# Antibody Fv substitutions against an Actinomycetes multi-ubiquitin domain-containing protein

Target, a multi-ubiquitin domain-containing protein from Actinomycetes: MTAVSQELSKKKKDKEYKVVINGTETFLEHDRITYEELGELAFPGHDPAAMFTVTYRHADPSHGGKASGTLVAGESVKVKKKGTEFHVRLTTRS

Starting antibody Fv, numbered sequentially along each chain: VH: EVQLVQSGAEVKKPGSSVKVSCKASGGTFSGSVISWVRQAPGQGLEWMGGILPNLGKANYAQKFQGRVTITADESTSTAYMELSSLRSEDTAVYYCARFPLSINRDRGISWGQGTLVTVSS VL: NFMLTQPHSVSESPGKTVTISCTRSSGSIGSAVVYWYQQRPGSAPTTVIYRDDERPSGVPDRFSGSIDSSSNSASLTISGLKTEDEADYYCQSYDYDLNIRVFGGGTKLTVL

This is the structural model for those sequences.
């Protein structure tokens, strides 16, 4: 990779947000993700009535957010460029 | 690559409703948002709303809130857009488009072929 | 929310290079990736650039995308213009505060 190619690659990485969802790296186009999007990413093809337990660490606490916590339906969280981690579990009661 | 096939053209009277379908083939809607985008004659693309098909969670552009309903049937891999209280200015081509949630594995945006809806008296 | 502003039309001769701008009205152009779509008359849009500057398979390398943070804009550059490049071109990004997708107004490219 030439110096110019490395510079372009760094610019693309700076726009992407790397999160970890249940141990799997996932790259987002922007700095927010919702409870619903996390459910879809963690459990593709889930039951329409599925509910999730969503916890997070190392999020971006700016704009009134928290660095760690839980998400419920309809909520979202701001993520860092890297290091934000999510744990998403299906609940057995829908 | 997922292909999106839409229902055929429609001619509607003012005050009526239209429901356009968008069926995925060669894949599913998993891991994506299905958006509806319209284009009036000689005009640009206008986002109407989108849905996460498995949860049925939809959101809408403010301009269309209250007149548009977006639904999905994951078992048939089909999304629907219904626009009510039609007016002549709703004459447009209506597109569905599949936007992936994750960009590290899914790079393609798929567009349906478009559905012309003509609203005339 | 923000708007994406494109020139209404641009024109250039075959073999030459054209650049179509896409300027974001508020917030940083860098806060979300930018897509570019080509739409030929009577057809659905197709993607020519994703993630600011990447080409889908089958898109010629004469299409390139770039971001300029100082002017808060994205650009689509088409070199070696061909008559088949005559089309409408749209940029698109995401407004996460409102949870909506934002399209530019579109640019009609004429190859004279």
């Amino acid at each position: 990779m030439t110096a110019v190619s490395q510079e372009l690659s760094k610019k693309k990485k700076d726009k992407e947000y790397k999160v970890v969802i249940n141990g799997t790296e996932t790259f987002l186009e922007h700095d927010r993700i919702t409870y619903e999007e996390l459910g879809e990413l963690a459990f593709p093809g889930h039951d329409p009535a599925a509910m999730f337990t969503v916890t997070y660490r190392h999020a971006d606490p700016s704009h009134g957010g928290k660095a760690s916590g839980t998400l419920v339906a309809g909520e979202s969280v701001k993520v860092k460029k890297k290091g934000t981690e999510f744990h998403v579990r299906l609940t057995t009661r829908s | 690559e997922v292909q999106l096939v839409q229902s055929g053209a429609e001619v509607k009277k003012p005050g009526s409703s239209v429901k356009v379908s968008c069926k995925a083939s060669g894949g599913t809607f998993s891991g994506s948002v299905i958006s509806w985008v319209r284009q009036a004659p000689g005009q640009g693309l206008e986002w109407m709303g989108g849905i996460l098909p498995n949860l049925g969670k939809a959101n809408y552009a403010q301009k269309f809130q209250g007149r548009v309903t977006i639904t999905a049937d994951e078992s048939t891999s089909t999304a629907y857009m219904e626009l009510s209280s039609l007016r002549s200015e709703d004459t447009a081509v209506y597109y569905c488009a599949r936007f992936p949630l994750s960009i590290n594995r899914d790079r393609g945006i798929s567009w349906g072929q478009g559905t012309l809806v003509t609203v005339s008296s | 929310n923000f708007m994406l502003t494109q020139p209404h039309s641009v024109s250039e001769s075959p073999g030459k290079t054209v650049t179509i701008s896409c300027t974001r009205s508020s917030g940083s152009i860098g806060s979300a990736v930018v897509y570019w779509y080509q739409q030929r008359p009577g057809s659905a849009p197709t993607t020519v650039i994703y993630r600011d500057d990447e080409r889908p398979s089958g898109v010629p390398d004469r299409f390139s995308g770039s971001i300029d943070s100082s002017s808060n804009s994205a650009s689509l550059t088409i070199s070696g213009l061909k008559t088949e490049d005559e089309a409408d071109y749209y940029c698109q990004s995401y407004d996460y505060d409102l949870n909506i997708r934002v399209f530019g107004g579109g640019t009609k490219l004429t190859v004279l």

All structures and outcomes here are computed predictions, and none has been confirmed by experiment.

## Step 1: heavy-chain S32A

What happens when heavy-chain Ser32, in CDR-H1, loses its hydroxyl?

Result: S32A ranks about level with the starting design, which remains the parent, the design on which substitutions are made. Serine has no consistent contact with the target, and alanine only grazes target Glu40, so the hydroxyl seems to matter little.

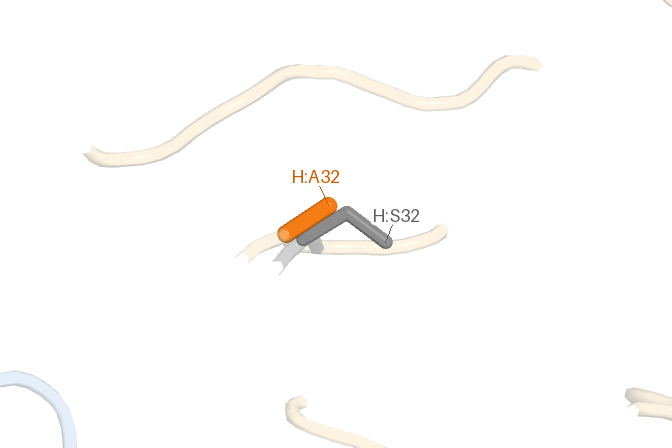
Heavy-chain S32A, with the old side chain gray and the new one orange; target residues, blue in close-ups, are too distant to appear here. Only one of the repeated predictions is pictured each time, with dashes for its possible hydrogen bonds; the text follows the consensus of the predictions, so the two can differ.

## Step 2: heavy-chain G31W and light-chain V33F

How do aromatic rings fare in place of heavy-chain Gly31 in CDR-H1 and light-chain Val33 in CDR-L1?

Result: G31W with V33F is expected to hurt, and the parent stays. In the parent, the Gly31 backbone hydrogen-bonds to target Glu40, and Val33 rests against target Glu29. The variant cannot be placed reliably on the target. Crowding is plausible, but neither substitution can be singled out.

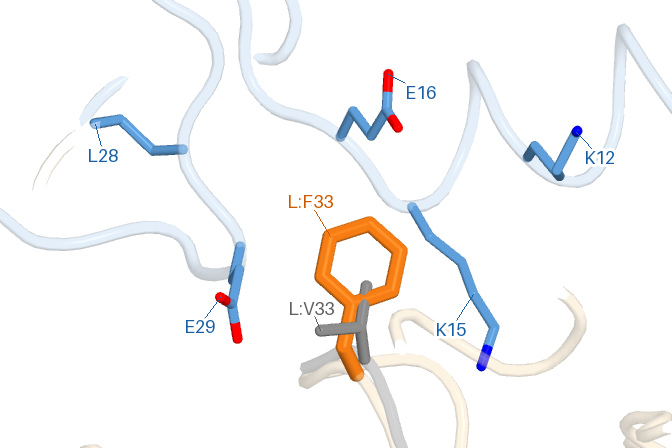
Light-chain V33F, overlaid on the parent's pose, with target Lys12, Lys15, Glu16, Leu28 and Glu29.

## Step 3: heavy-chain L55H

What does a polar ring do in place of heavy-chain Leu55 in CDR-H2?

Result: L55H is a predicted gain and gives the new parent. Leucine lies against target Glu36 and His46. Histidine keeps both contacts and adds hydrogen bonds to the Glu36 backbone and to His46. Next door, heavy-chain Asn54 trades its hydrogen bond to target Glu40 for bonds to target His46 and contact with Pro48. Either the ring's shape or its polarity could account for the gain.

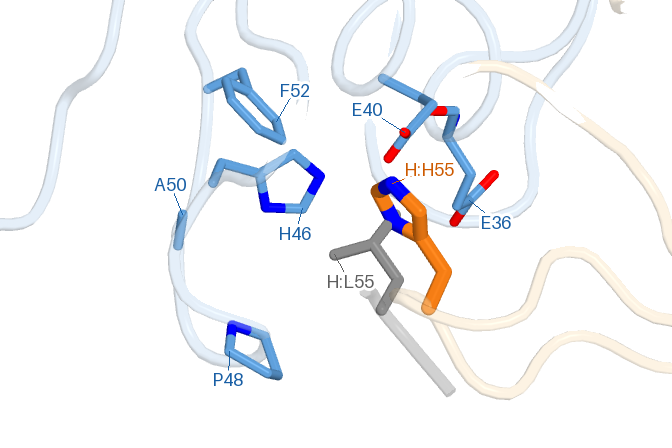
Heavy-chain L55H with target Glu36, Glu40, His46 and Pro48.

## Step 4: heavy-chain H55F

What if the ring at heavy-chain position 55 cannot form those hydrogen bonds?

Result: H55F is predicted to be roughly neutral, so His55 stays. Phenylalanine gives up the bonds but still meets target Glu36 and His46, and reaches target Tyr35 and Phe52. Heavy-chain Asn54 returns to target Glu40. Broader aromatic packing appears to make up for the lost polar contacts.

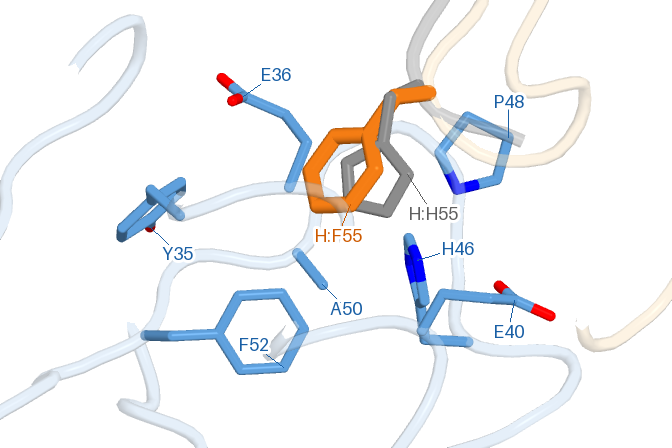
Heavy-chain H55F with target Tyr35, Glu36, His46 and Phe52.

## Step 5: heavy-chain I103L

Does moving the side-chain branch of heavy-chain Ile103, in CDR-H3, matter?

Result: I103L ranks higher and is carried forward. Both isomers sit against target Glu16, Phe27, Leu28 and Glu29, and both form a backbone-to-backbone hydrogen bond with Phe27, in a target strand. These unchanged contacts do not explain the gain.

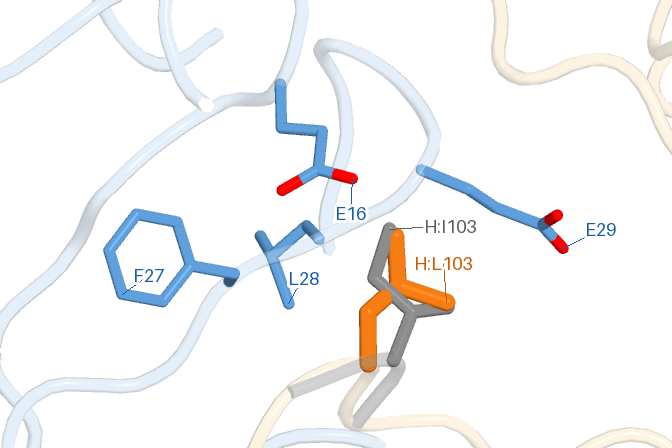
Heavy-chain I103L with target Glu16, Phe27, Leu28 and Glu29.

## Step 6: heavy-chain L103F

How does the same site respond to the larger, flatter phenylalanine?

Result: L103F is a predicted loss, and Leu103 stays. The backbone bond to target Phe27 survives, as does packing with Phe27 and Glu29, but contact with target Glu16 and Leu28 goes. A rigid ring probably follows this surface less closely than leucine does.

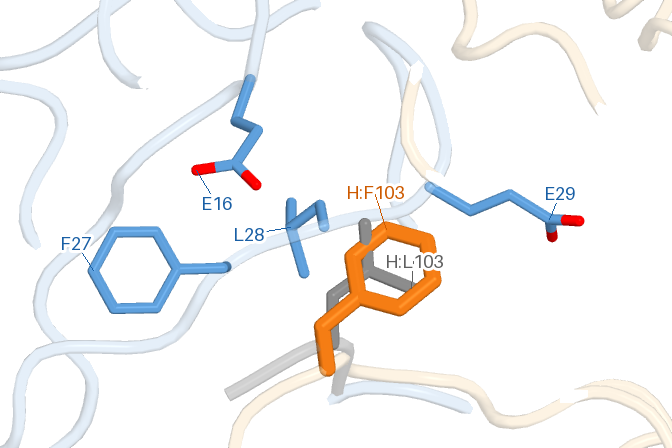
Heavy-chain L103F with target Glu16, Phe27, Leu28 and Glu29.

## Step 7: heavy-chain L101Y

What follows when tyrosine replaces heavy-chain Leu101 in CDR-H3?

Result: L101Y ranks far lower and is dropped. Leucine nestles against Glu37, Glu40 and Leu41, along one face of a target helix. With tyrosine, no dependable arrangement of the complex emerges. The site may suit a compact hydrophobic group and lack room for a long ring with a polar tip.

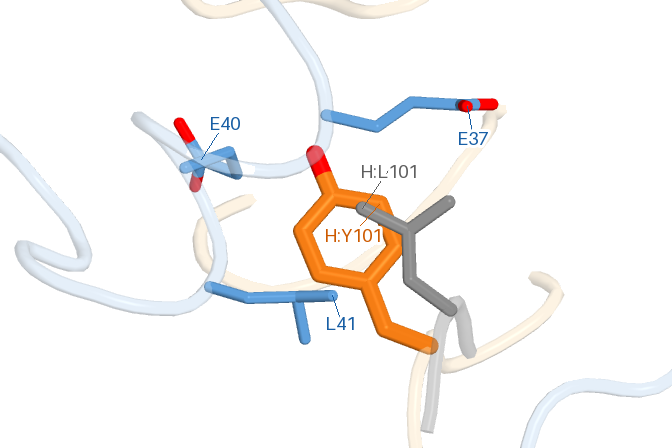
Heavy-chain L101Y, overlaid on the parent's pose, with target Glu37, Glu40 and Leu41.

## Step 8: heavy-chain L103S

What does a small, polar serine do at heavy-chain position 103?

Result: L103S brings a large predicted loss, leaving the parent unchanged. The antibody is modelled in a different pose, where serine merely brushes target Glu36. Leucine's packing and its backbone bond to target Phe27 are gone, suggesting that hydrophobic bulk helps hold CDR-H3 against the strand.

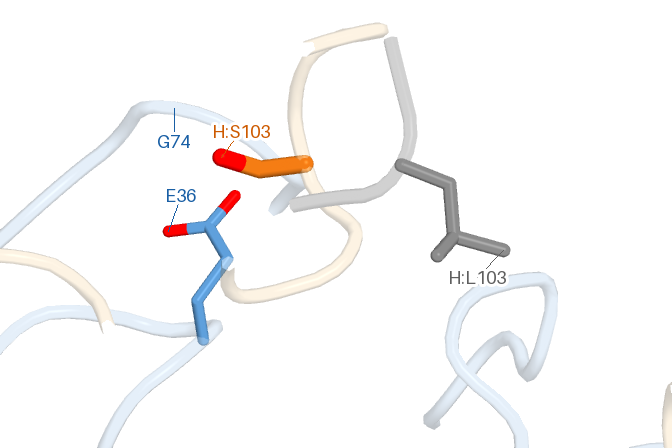
Heavy-chain L103S, with the parent overlaid on the new pose, near target Glu36 and Gly74.

## Step 9: heavy-chain H55Y and L103F

How does tyrosine at heavy-chain position 55 combine with phenylalanine at 103?

Result: Together, H55Y and L103F are expected to hurt greatly, and neither is kept. Tyr55 contacts target Glu36, His46 and Phe52 without histidine's hydrogen bonds. Phe103 stays on the target strand but misses Glu16, while heavy-chain Asn104 loses its packing with target Phe27. L103F alone costs less, so tyrosine probably adds a penalty, at least in this pairing.

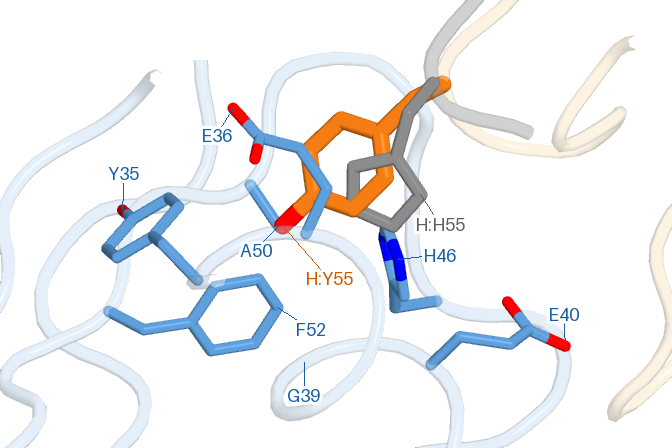
Heavy-chain H55Y with target Tyr35, Glu36, His46 and Phe52.

## Step 10: light-chain V33Y and E54Q

What comes of enlarging light-chain Val33 while removing the charge of Glu54 in CDR-L2?

Result: The V33Y and E54Q pair ranks lower and is set aside. Tyr33 keeps valine's contacts with target Glu16 and Glu29, reaches Lys15 and hydrogen-bonds to Glu16. Gln54 loses glutamate's faint touch on target Lys12. Elsewhere, light-chain Arg101 loses its salt bridge to target Glu29, and light-chain Tyr94 leaves target His30. These losses may outweigh the new contacts, though the two substitutions cannot be separated.

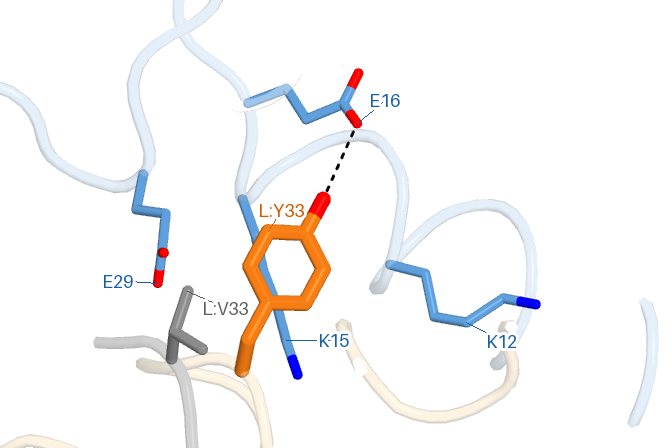
Light-chain V33Y with target Lys12, Lys15, Glu16 and Glu29.

## Step 11: heavy-chain L52I

Does moving the side-chain branch of heavy-chain Leu52, in CDR-H2, matter?

Result: L52I is a large predicted loss, so leucine stays. Leucine spans Glu36 and Glu37 on the target helix, whereas isoleucine meets only Glu37. Heavy-chain Lys57 also loses target Glu36, although heavy-chain Ser30 gains contacts with target Pro44 and Gly45. Branching nearer the backbone may spoil the loop's fit around Glu36.

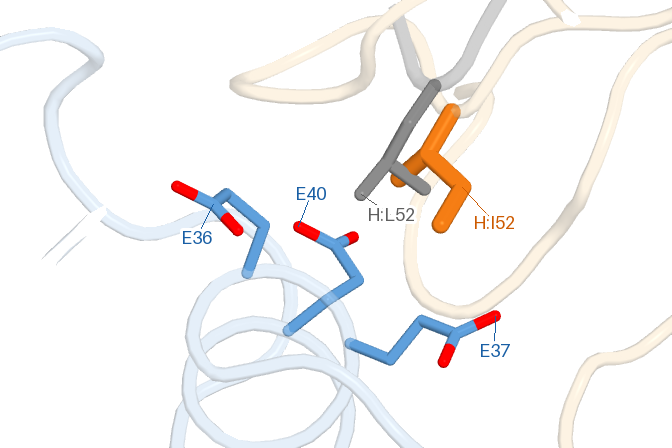
Heavy-chain L52I with target Glu36, Glu37 and Glu40.

## Step 12: heavy-chain N104R and light-chain D52Q

What if CDR-H3 gains a positive charge while CDR-L2 gives up a negative one?

Result: N104R with D52Q is expected to hurt, and the parent stands. Heavy-chain Asn104 hydrogen-bonds to the backbone of target Glu25 and Phe27 and lies against Thr26 and Phe27. Arginine keeps only the Phe27 packing and forms a salt bridge with target Glu16. Light-chain Gln52 still touches target Lys15, but the salt bridge passes from Asp52 to light-chain Asp53. The new charge pairs may not repay the lost bonds to the strand, but neither substitution is tested alone.

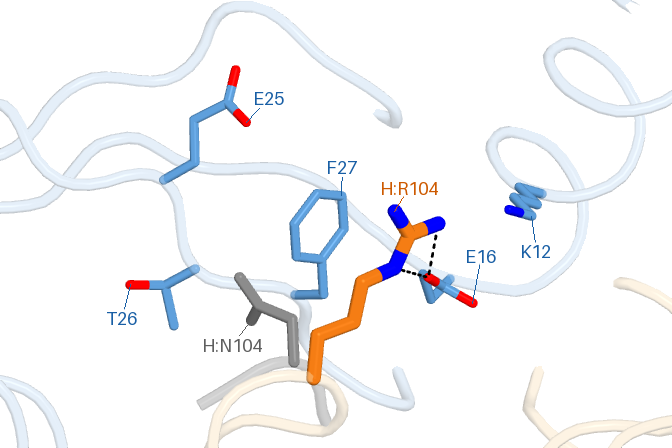
Heavy-chain N104R with target Glu16, Glu25, Thr26 and Phe27.

## Step 13: light-chain R51N

How does a short, neutral amide compare with light-chain Arg51 in CDR-L2?

Result: R51N leaves the ranking about the same, and Arg51 is retained. Arginine forms a salt bridge with target Glu16 but sits near the like charge of target Lys13. Asparagine touches and hydrogen-bonds to Glu16. Losing both an attraction and a repulsion may roughly balance out.

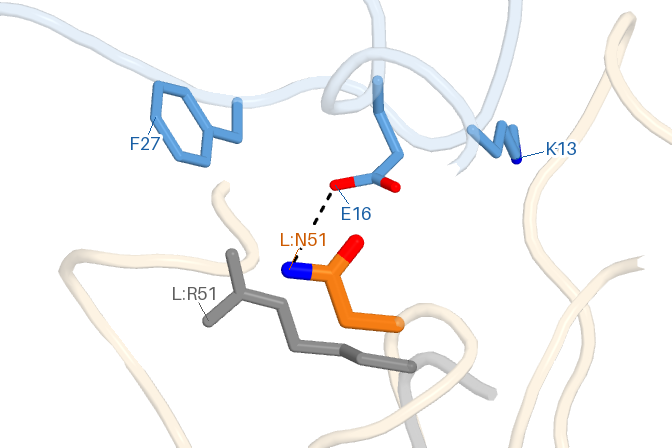
Light-chain R51N with target Lys13, Glu16 and Phe27.

## Step 14: heavy-chain S30G and light-chain Y96N

What is the effect of shrinking both heavy-chain Ser30 in CDR-H1 and light-chain Tyr96 in CDR-L3?

Result: S30G with Y96N is expected to help, and both enter the parent. Gly30, like serine, only skims target Glu40, Pro44 and Gly45. Asn96 exchanges tyrosine's packing against target His30 for glancing contact with Glu29, His30 and Asp31. The backbone of light-chain Ala32 gains a hydrogen bond to target Lys15. The loops may settle differently, but the local contacts offer no clear explanation, and neither substitution can take the credit alone.

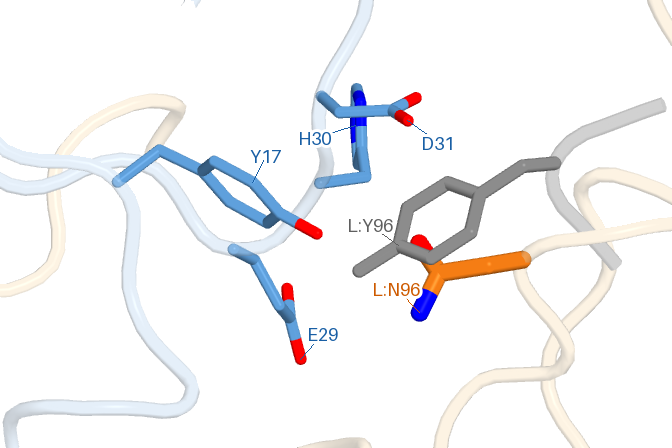
Light-chain Y96N with target Tyr17, Glu29, His30 and Asp31.

## Step 15: light-chain N96V

What changes with a hydrophobic valine at light-chain position 96?

Result: N96V ranks about even with the parent, which keeps Asn96. Valine turns asparagine's loose contacts into packing against target His30 and Arg32, and light-chain Val33 gains a backbone bond with target Glu29. However, target Lys15 loses its bond to light-chain Ala32 and its salt bridge to light-chain Asp52, and heavy-chain Asn54 loses its bond to target His46. The changes seem to cancel.

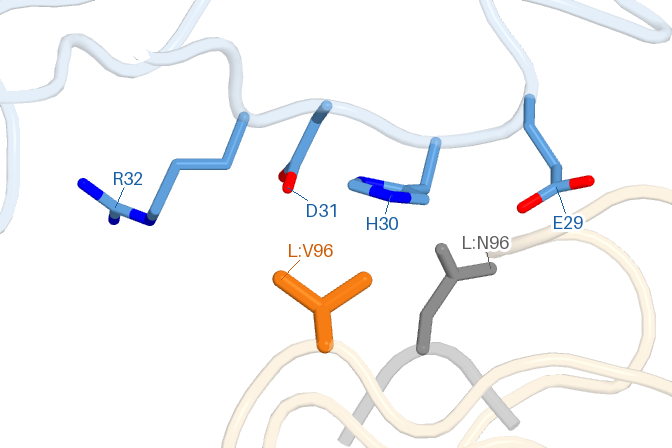
Light-chain N96V with target Glu29, His30, Asp31 and Arg32.

## Step 16: light-chain R101Y

How does tyrosine fare in place of light-chain Arg101 in CDR-L3?

Result: R101Y ranks far lower and is not kept. Arginine forms a salt bridge with target Glu29, which neutral tyrosine cannot reproduce. That is a likely cause, although the variant's placement is too uncertain to show its contacts.

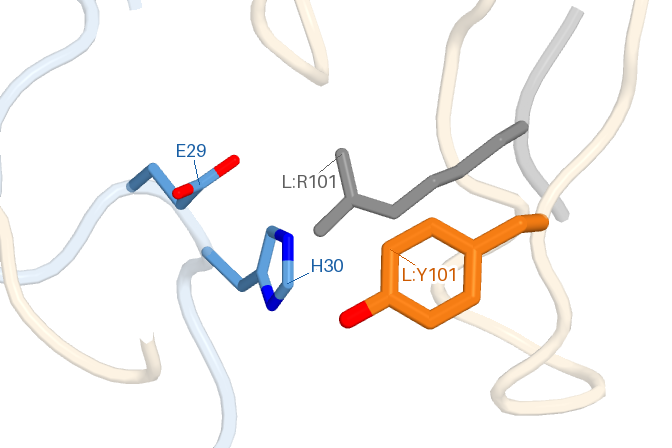
Light-chain R101Y, overlaid on the parent's pose, with target Glu29 and His30.

## The final design: heavy-chain S30G, L55H and I103L with light-chain Y96N

The best design overall is the parent from step 14. It ranks far higher than the start, and its interface is predicted with confidence.

Final sequence: VH: EVQLVQSGAEVKKPGSSVKVSCKASGGTFGGSVISWVRQAPGQGLEWMGGILPNHGKANYAQKFQGRVTITADESTSTAYMELSSLRSEDTAVYYCARFPLSLNRDRGISWGQGTLVTVSS VL: NFMLTQPHSVSESPGKTVTISCTRSSGSIGSAVVYWYQQRPGSAPTTVIYRDDERPSGVPDRFSGSIDSSSNSASLTISGLKTEDEADYYCQSYDNDLNIRVFGGGTKLTVL

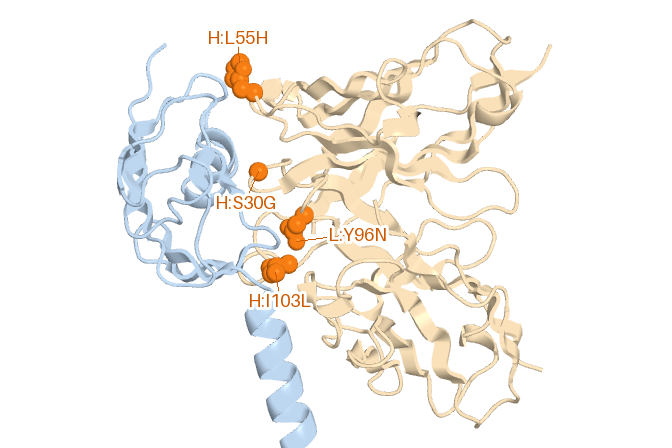
The whole final complex, with the target pale blue, the antibody pale orange and the side chains that differ from the start as orange spheres.

## What this target wants from a binder

Along the target helix from Glu36 to Leu41, the predictions favor leucine at heavy-chain positions 52 and 101, with the Gly31 backbone of that chain bonded to target Glu40. At heavy-chain position 55 they prefer histidine or phenylalanine to leucine. Ring shape may matter more than hydrogen bonding there, since His55 retains only its packing against target Glu36 in the final model.

Along the target strand around Phe27, they favor heavy-chain Leu103 for packing and backbone pairing, beside the short amide of Asn104, which bonds to the target backbone.

In the light chain, the favored design matches charges: Arg101 meets target Glu29, and the acidic residues at 52 to 54 meet target Lys12 and Lys15. There is some latitude at light-chain positions 51 and 96 and heavy-chain position 32.

The predictions argue against isoleucine at heavy-chain 52, tyrosine at position 101 of either chain, and serine or phenylalanine at heavy-chain 103. Aromatics at heavy-chain 31 or light-chain 33, tyrosine at heavy-chain 55 and arginine at heavy-chain 104 also warrant caution, though they appear only in paired substitutions.